# Mutations in a nanobody against a DUF1491 family protein

Target, a DUF1491 family protein from Acetobacteraceae: MTEARLKTGLWARALMRLVQGQGHGAMLLKKGDEDAGALLIVLTDRQNQLVVLRVAALGQGWERLPMDDASALDAYLERQKRYDPDLWILEFTVHDVAEPIETILPGRMA

Starting nanobody (VHH): QVQLVESGGGLVQAGGSLRLSCAASGFTVRDNATAWFRRAPGKEREFVAAISGGDDLIFYTDSVKGRFTISRDHAKNTVSLQMNSLRPEDTAVYYCATRTIESLRRYWGQGTRVTVSA

Predicted starting complex, target first:
Amino acid sequence: MTEARLKTGLWARALMRLVQGQGHGAMLLKKGDEDAGALLIVLTDRQNQLVVLRVAALGQGWERLPMDDASALDAYLERQKRYDPDLWILEFTVHDVAEPIETILPGRMA
Amino acid sequence: QVQLVESGGGLVQAGGSLRLSCAASGFTVRDNATAWFRRAPGKEREFVAAISGGDDLIFYTDSVKGRFTISRDHAKNTVSLQMNSLRPEDTAVYYCATRTIESLRRYWGQGTRVTVSA
């Protein structure tokens, strides 16, 4: 049996509420398709370090992509937006991007 | 040019209210997320509240829930923070911030000082 998975809008909002409950900031930077859009997360900290989280291959867990600076991040996100205009982009403001917050983020499965 | 200008800070007694305003130019508050942060004396800057572009999805830090309300005005291109039941620990410089999808740089206003006296 294939388990039901959350619509992306519900999943994105659940993730933001979870990290807010952990004491982190959360923002929705770009809304995508509510039903089936893909999801990217930008992590930033007090040192302005930048990391992108994306769903790992085969839909299990999160892949971490460190970004050298805002220009690298902008180029990456612009390419992803061009590839998939239905993309959701969230930002979490955490204490330290080296702490792997993705280990507590729920996957898409209900 | 992205600019954010805060106003509405001042001195208020505990239990009082203030309304902060953030005037945005160079981007629309309709389409881009806007957040409030604050820096209390001797502390690091912390997240206070955010409102999403497009969806009116709103987040608050726990210490201000039920007392602060974030809102936006599309016609004036402003984001406001209504602060009620103020406490001395709310004393801080309050900053409006955005990160537009186009540049992804964080833009900050200059801040507005809020002082809450006992």

The site centers on the target strand from G25 to K30, which includes hydrophobic M27, L28 and L29. Around it lie a helix carrying target R13, M16 and Q20, a helix spanning A70 to K81, and a strand bearing I89 and E91.

Residues are numbered sequentially along each chain rather than by an antibody scheme, and all mutations are in the nanobody. Every structure and every shift in binding described here comes from calculation, with nothing measured. Each design is compared with the parent sequence, the best one up to that point.

## Design 1: D55L and I101E

In CDR2, D55 forms salt bridges with target R13 and K31, close to the like charge of target E34. In CDR3, I101 grazes target K81. The double mutant is predicted to bind far more weakly and is dropped. It has no reliable pose, but losing the salt bridges is a plausible cost.

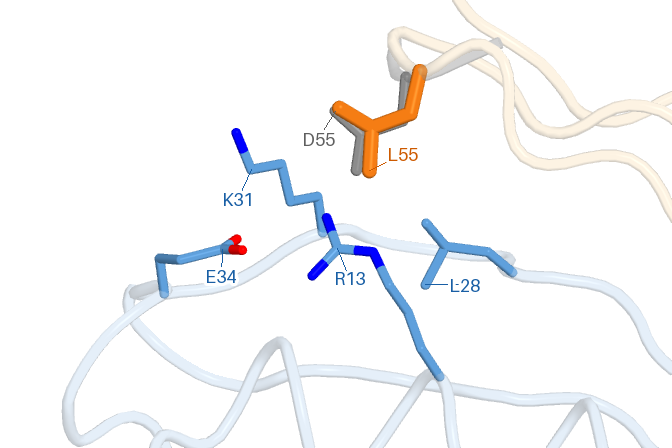
D55L, with the old side chain in gray, the new one in orange, and target R13, L28, K31 and E34 in blue. Each close-up shows one of several predicted models, with close polar atoms joined by dashes; the discussion ignores those that don't recur across predictions.

## Design 2: S52G and L104G

Two side chains are removed: S52 in CDR2 rests against target L28, and L104 in CDR3 against target L77. Predicted binding is greatly improved, and this becomes the parent sequence.

Neither glycine makes much contact. However, nanobody G53 gains a backbone-to-backbone hydrogen bond with target L28, D55 settles against that same leucine, and A33 reaches target L29. Removing the serine may let CDR2 approach the strand more closely, although the two mutations are not separated here.

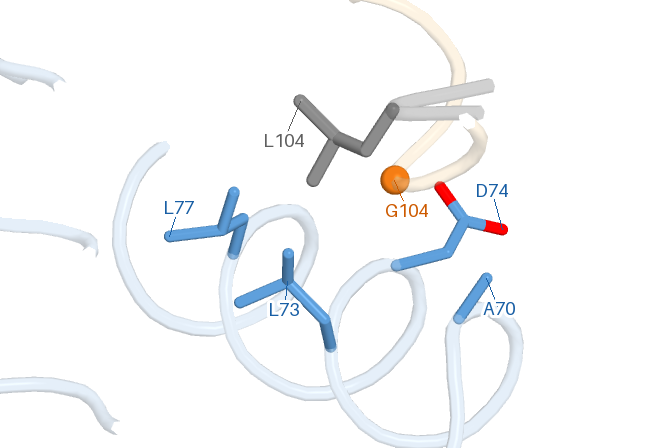
L104G beside target A70, L73, D74 and L77.

## Design 3: G52S and D55E

Serine returns in place of G52, which skims target L28. Glutamate lengthens D55, the partner of target R13, L28 and K31. The calculation strongly disfavors the pair. With no dependable pose the cause is uncertain, but keeping the negative charge at 55 is not enough to preserve predicted binding.

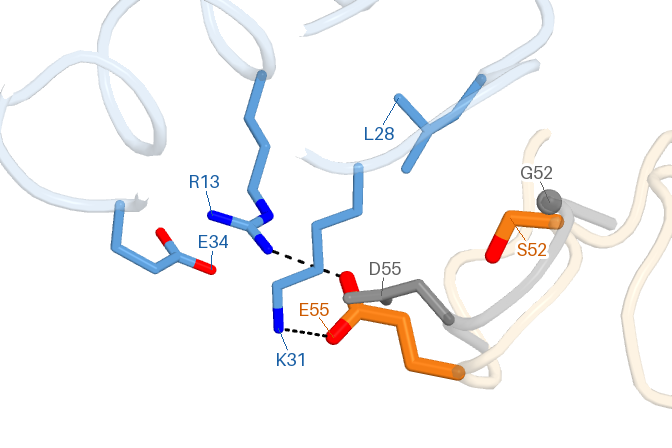
D55E and G52S with target R13, L28, K31 and E34.

## Design 4: G52S and R106T

The same serine beside target L28 now accompanies a mutation of R106, a CDR3 residue that forms a salt bridge with target E91. Predicted binding is sharply reduced, and the nanobody cannot be placed with confidence. Crowding at the strand and loss of the charge pair could both contribute.

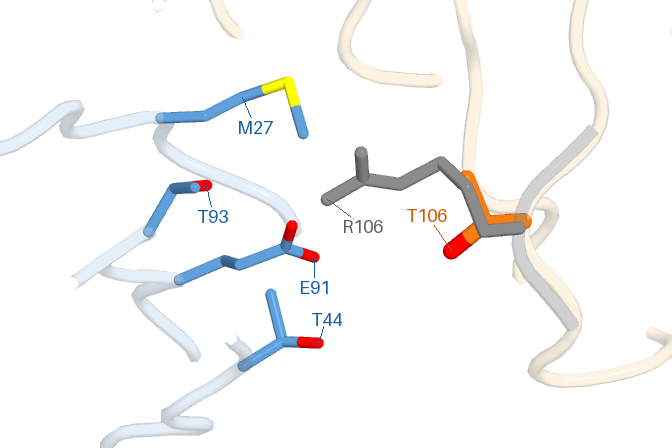
R106T overlaid on the earlier pose, with target M27, T44, E91 and T93.

## Design 5: A33D and D55F

A33 in CDR1 lies against target M27 and L29, while D55 pairs with target R13 and K31. These mutations are predicted to diminish binding greatly. No trustworthy pose emerges, but both look chemically mismatched: one brings charge to a hydrophobic patch, and the other removes it from a basic one.

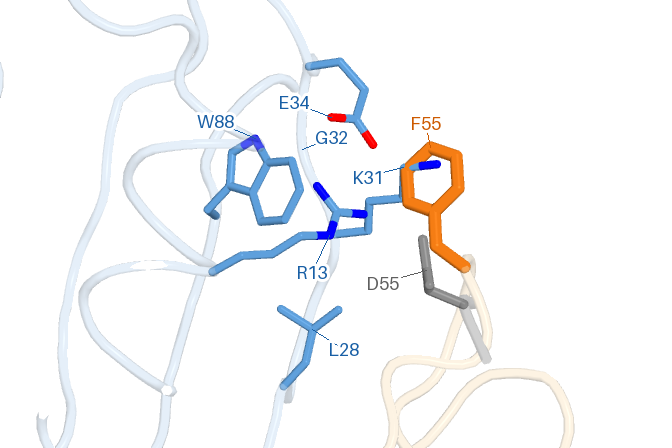
D55F overlaid on the earlier pose, near target R13, L28, K31 and E34.

## Design 6: E102G

E102 in CDR3 makes only glancing contact with target D74, E78 and K81. The glycine variant is predicted to bind more weakly. G102 just brushes target L77 and K81, so the contacts explain little. Glycine may make the loop too flexible.

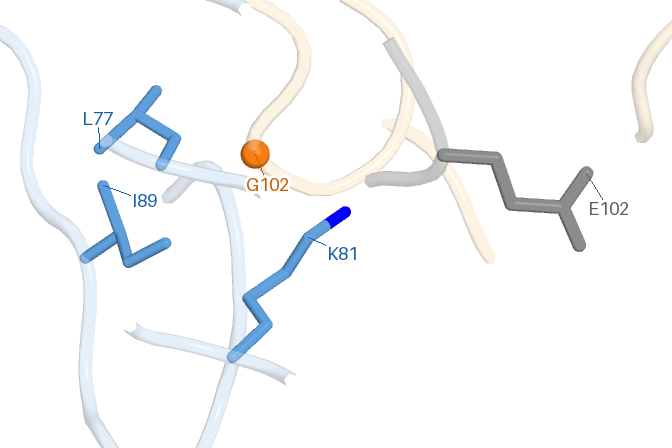
E102G, with the old binder overlaid on the new pose, near target L77, K81 and I89.

## Design 7: G52K and L57D

Charges replace two CDR2 residues: G52, next to target L28, and L57, which nestles among target R13, M16 and L28. This design is heavily disfavored by the calculation and yields no reliable pose. Burying charged groups against target M16 and L28 is probably costly, and lysine may not fit.

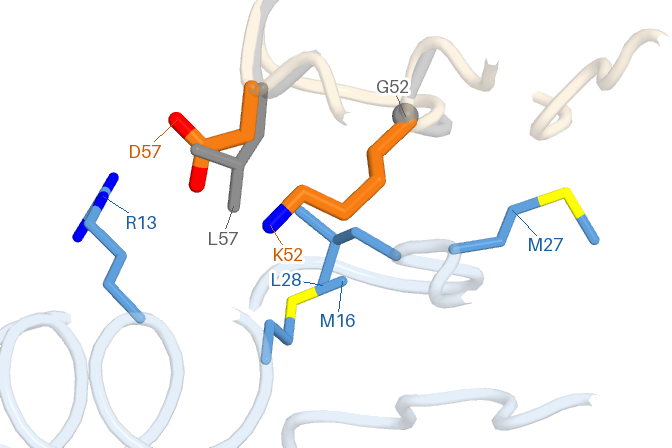
L57D and G52K overlaid on the earlier pose, with target R13, M16, M27 and L28.

## Design 8: A50M and F59L

In CDR2, A50 sits against target M27, and F59 covers target M16, Q20 and A26. The variant is predicted to bind much more weakly.

M50 still meets target M27, but L59 keeps only target M16, and D55 loses its salt bridge to target K31. New contacts from nanobody A35, F47 and R106 do not compensate. Extra bulk at 50 and the missing ring at 59 may together shift how CDR2 sits.

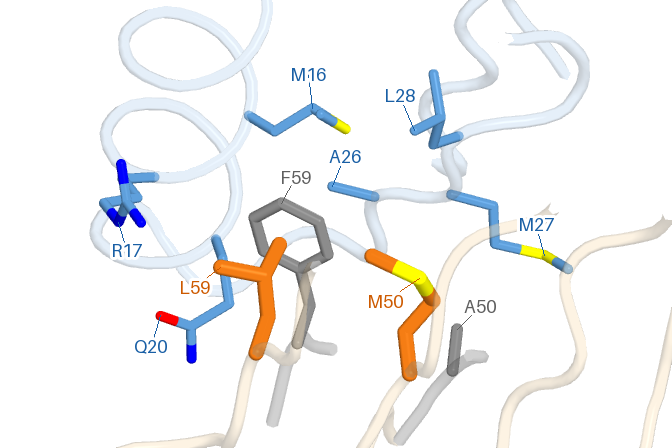
F59L and A50M with target M16, Q20, A26 and M27.

## Design 9: R105M

R105 in CDR3 only just reaches target A70. With methionine there, predicted binding is essentially unchanged, and the parent sequence is kept. M105 lies more snugly against target A70, but that contact appears to bring little net benefit.

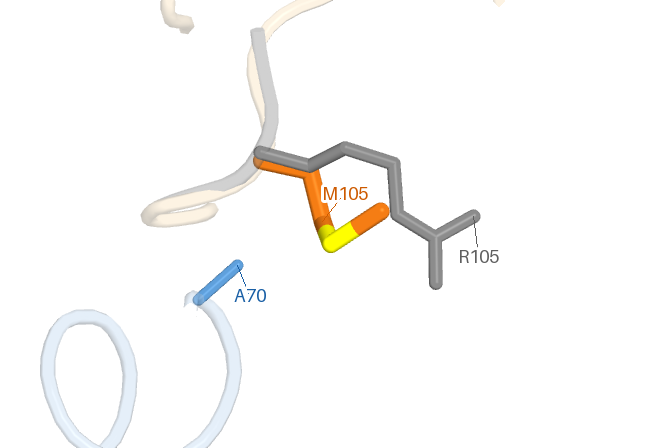
R105M beside target A70.

## Design 10: G52A and S103T

A methyl group is added both to G52, near target L28, and to S103 in CDR3, which grazes target D74. Predicted binding is greatly reduced. There is no dependable pose to explain so large an effect or to assign it to either mutation.

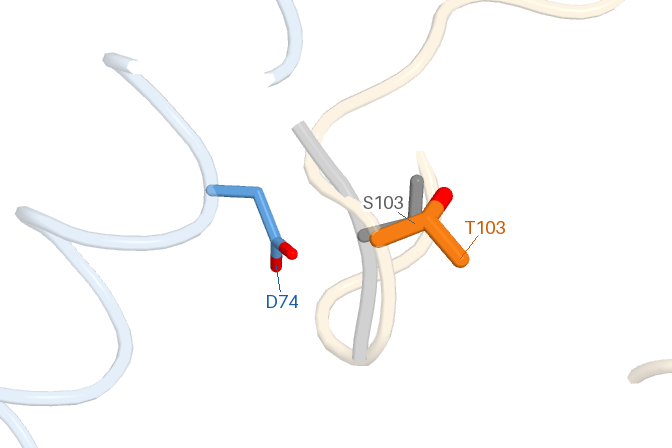
S103T beside target D74.

## Design 11: T34M and A50F

Both positions adjoin target M27, T34 in CDR1 loosely and A50 closely. Enlarging them is predicted to diminish binding severely, and no confident placement is found. As in design 8, a bulky residue at 50 may lack room over the strand.

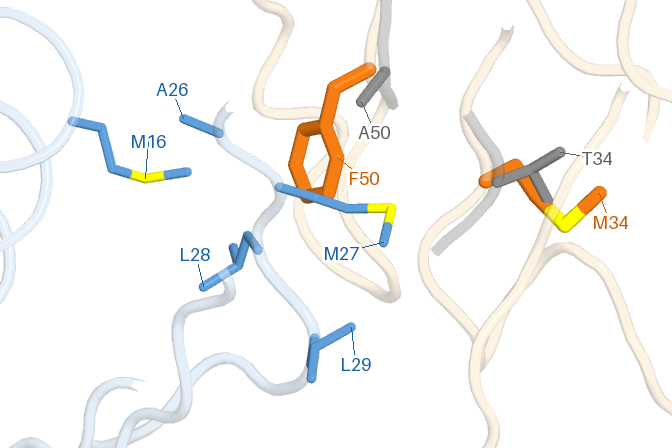
A50F and T34M overlaid on the earlier pose, with target M16, A26, M27, L28 and L29.

## Design 12: S103K

Lysine replaces S103, at the edge of contact with acidic target D74. The calculation disfavors this mutation. K103 stays in marginal contact and forms no salt bridge. The contacts do not explain the loss, though this part of the loop may prefer a small residue.

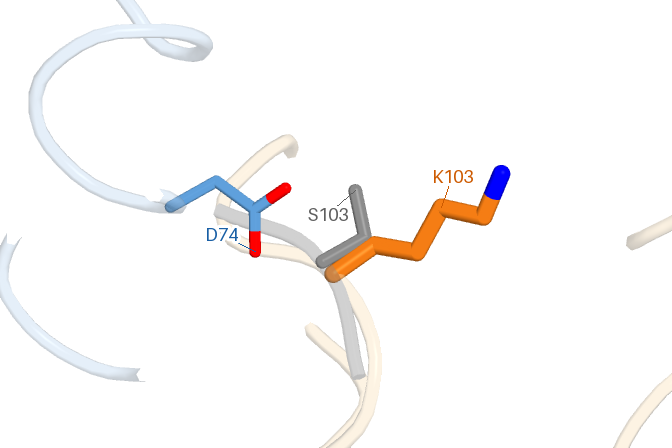
S103K beside target D74.

## Design 13: L57V and G104D

L57 rests on target R13, M16 and L28, and G104 hovers by target A70, L73 and D74. The design is predicted to bind far more weakly and has no reliable pose. Valine may be too short for its patch, while aspartate may be repelled by target D74.

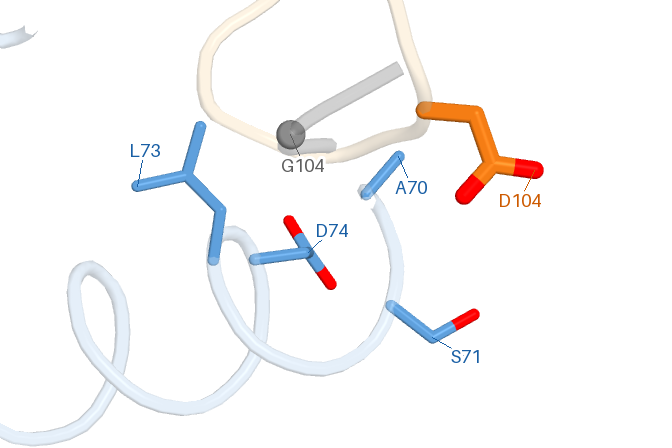
G104D with target A70, S71, L73 and D74.

## Design 14: T34I and G52S

T34 lightly contacts target M27, as G52 does target L28. This combination is strongly disfavored by the calculation.

I34 remains peripheral, and S52 presses on target L28. The gains of design 2 disappear, including the G53 backbone hydrogen bond, and new hydrogen bonds to target T93 and H95 do not make up for them. The reversal suggests that serine holds CDR2 off the strand, although T34I may contribute.

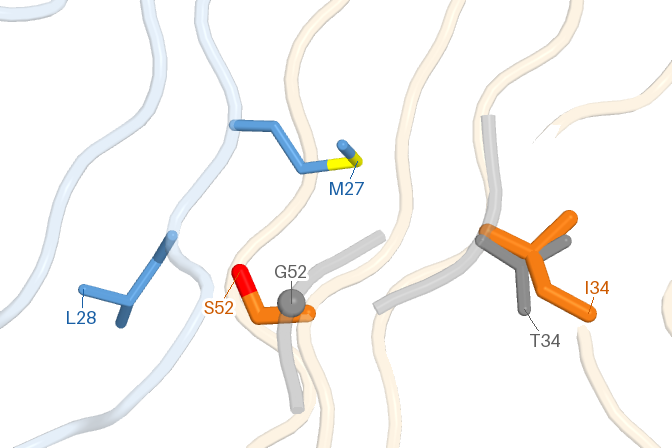
G52S and T34I with target M27 and L28.

## Design 15: F59E

The ring of F59 spans target M16, Q20 and A26. Replacing it with glutamate reduces predicted binding. Like leucine earlier, E59 retains only target M16, which suggests that a broad aromatic side chain best covers this patch.

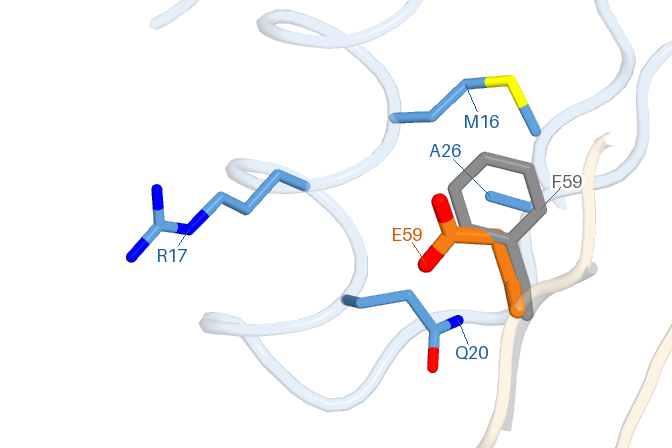
F59E with target M16, R17, Q20 and A26.

## Design 16: E102R

This mutation reverses the charge of E102, which lies loosely against target D74, E78 and K81. It is predicted to boost binding and joins the parent sequence.

R102 only grazes target D74 and K81, with no salt bridge. The likely benefit is longer-range electrostatics near target D74 and E78. Unlike glycine, arginine removes the negative charge without loosening the backbone.

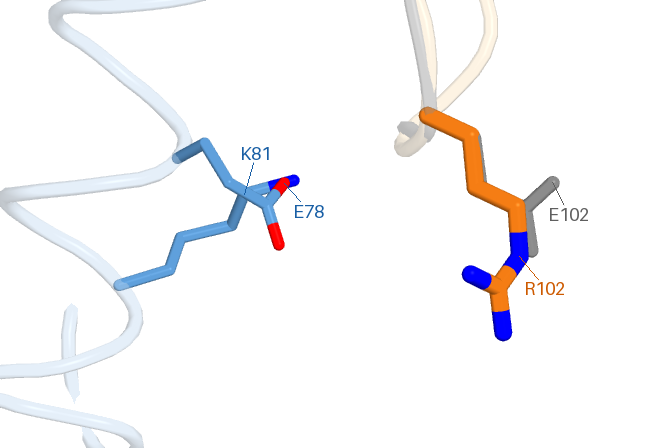
E102R with target E78 and K81.

## Design 17: I101L and G104F

In the parent sequence, the backbone of I101 hydrogen-bonds to target K81, and G104 skims target A70, L73 and D74. The double mutant is predicted to bind more tightly, and both mutations are carried forward.

L101 keeps the hydrogen bond and adds contact with target K30. F104 lies against target L77, E78 and I89 and makes a backbone hydrogen bond to target D74. Nanobody A35 also meets target M27, and R105 hydrogen-bonds to target S71. The ring plausibly fills space between helix and strand better than glycine or the original leucine, but the credit belongs to the pair.

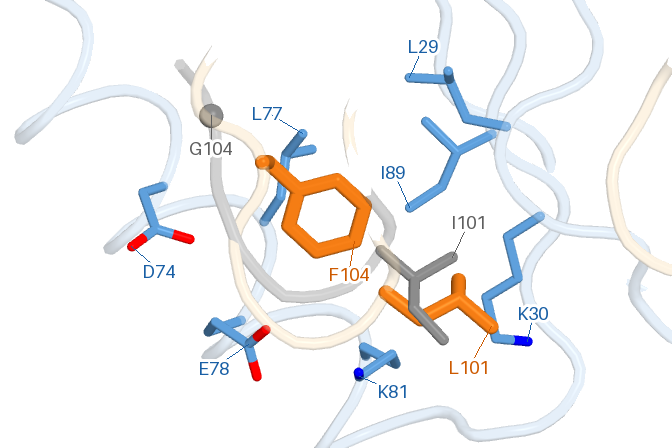
G104F and I101L with target K30, D74, L77, E78, K81 and I89.

## Design 18: G52D and D55S

Aspartate replaces G52 beside target L28 and leaves position 55, where it pairs with target R13 and K31. Predicted binding is much reduced.

D52 abuts hydrophobic target L28, while S55 merely brushes it and makes no salt bridges. Nanobody A33, F47 and A50 lose contacts along the strand. The charge seems poorly placed at 52 and missed at 55.

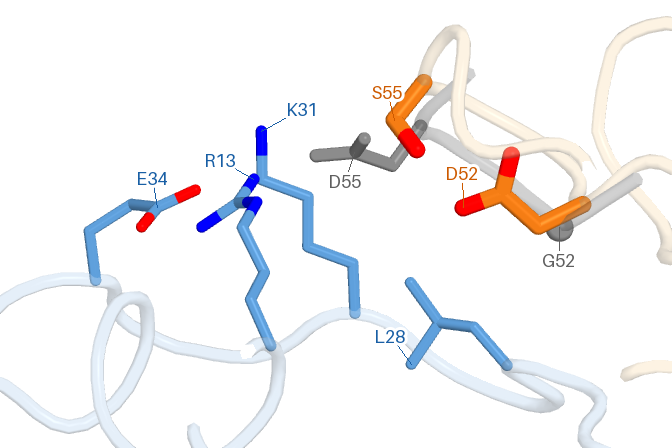
D55S and G52D with target R13, L28, K31 and E34.

## Design 19: G52A

G52, in faint contact with target L28, becomes alanine with no accompanying mutation. Predicted binding is about the same, and the parent sequence keeps glycine.

A52 rests on target L28, which loses its hydrogen bond with nanobody G53 and its contact with D55. The methyl contact may offset these losses, so the hydrogen bond appears dispensable here. This casts suspicion on S103T in design 10, although CDR3 has changed since then.

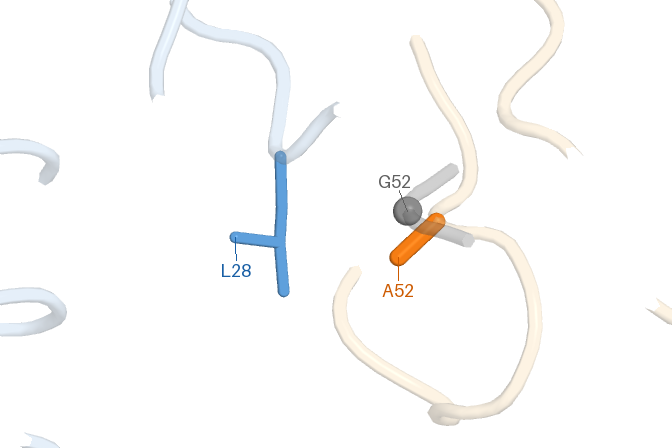
G52A beside target L28.

## The final sequence

The best overall is design 17: QVQLVESGGGLVQAGGSLRLSCAASGFTVRDNATAWFRRAPGKEREFVAAIGGGDDLIFYTDSVKGRFTISRDHAKNTVSLQMNSLRPEDTAVYYCATRTLRSFRRYWGQGTRVTVSA

It carries S52G, I101L, E102R and L104F relative to the starting nanobody. It is predicted to bind far more tightly than that sequence, with a confidently modelled interface.

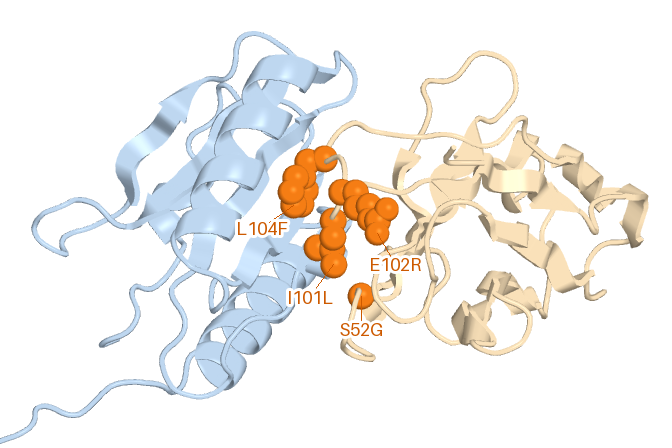
The final complex, with the target in pale blue, the nanobody in pale orange, and side chains that differ from the start as orange spheres.

## What the predictions favor at this site

The predictions favor a close fit over target M27, L28 and L29, made by small nanobody residues: alanine at 33 and 50, and glycine at 52, where alanine is tolerated in the final sequence. Beside them, D55 pairs with target R13 and K31, while hydrophobic L57 and aromatic F59 cover the surface around target M16.

In CDR3, R99 and R106 supply positive charge to target E91. The calculation prefers L101 together with F104, whose ring reaches target L77 and I89, and arginine at 102 near the helix's acidic residues. Position 105 accepts arginine or methionine. Framework E44 pairs with target R46, though its importance is untested.

The single mutations predicted to diminish binding are F59E, E102G and S103K. Paired mutations, where blame is less certain, argue against bulk at 50, serine or charge at 52, aspartate at 33, 57 or 104, and replacing D55 or R106.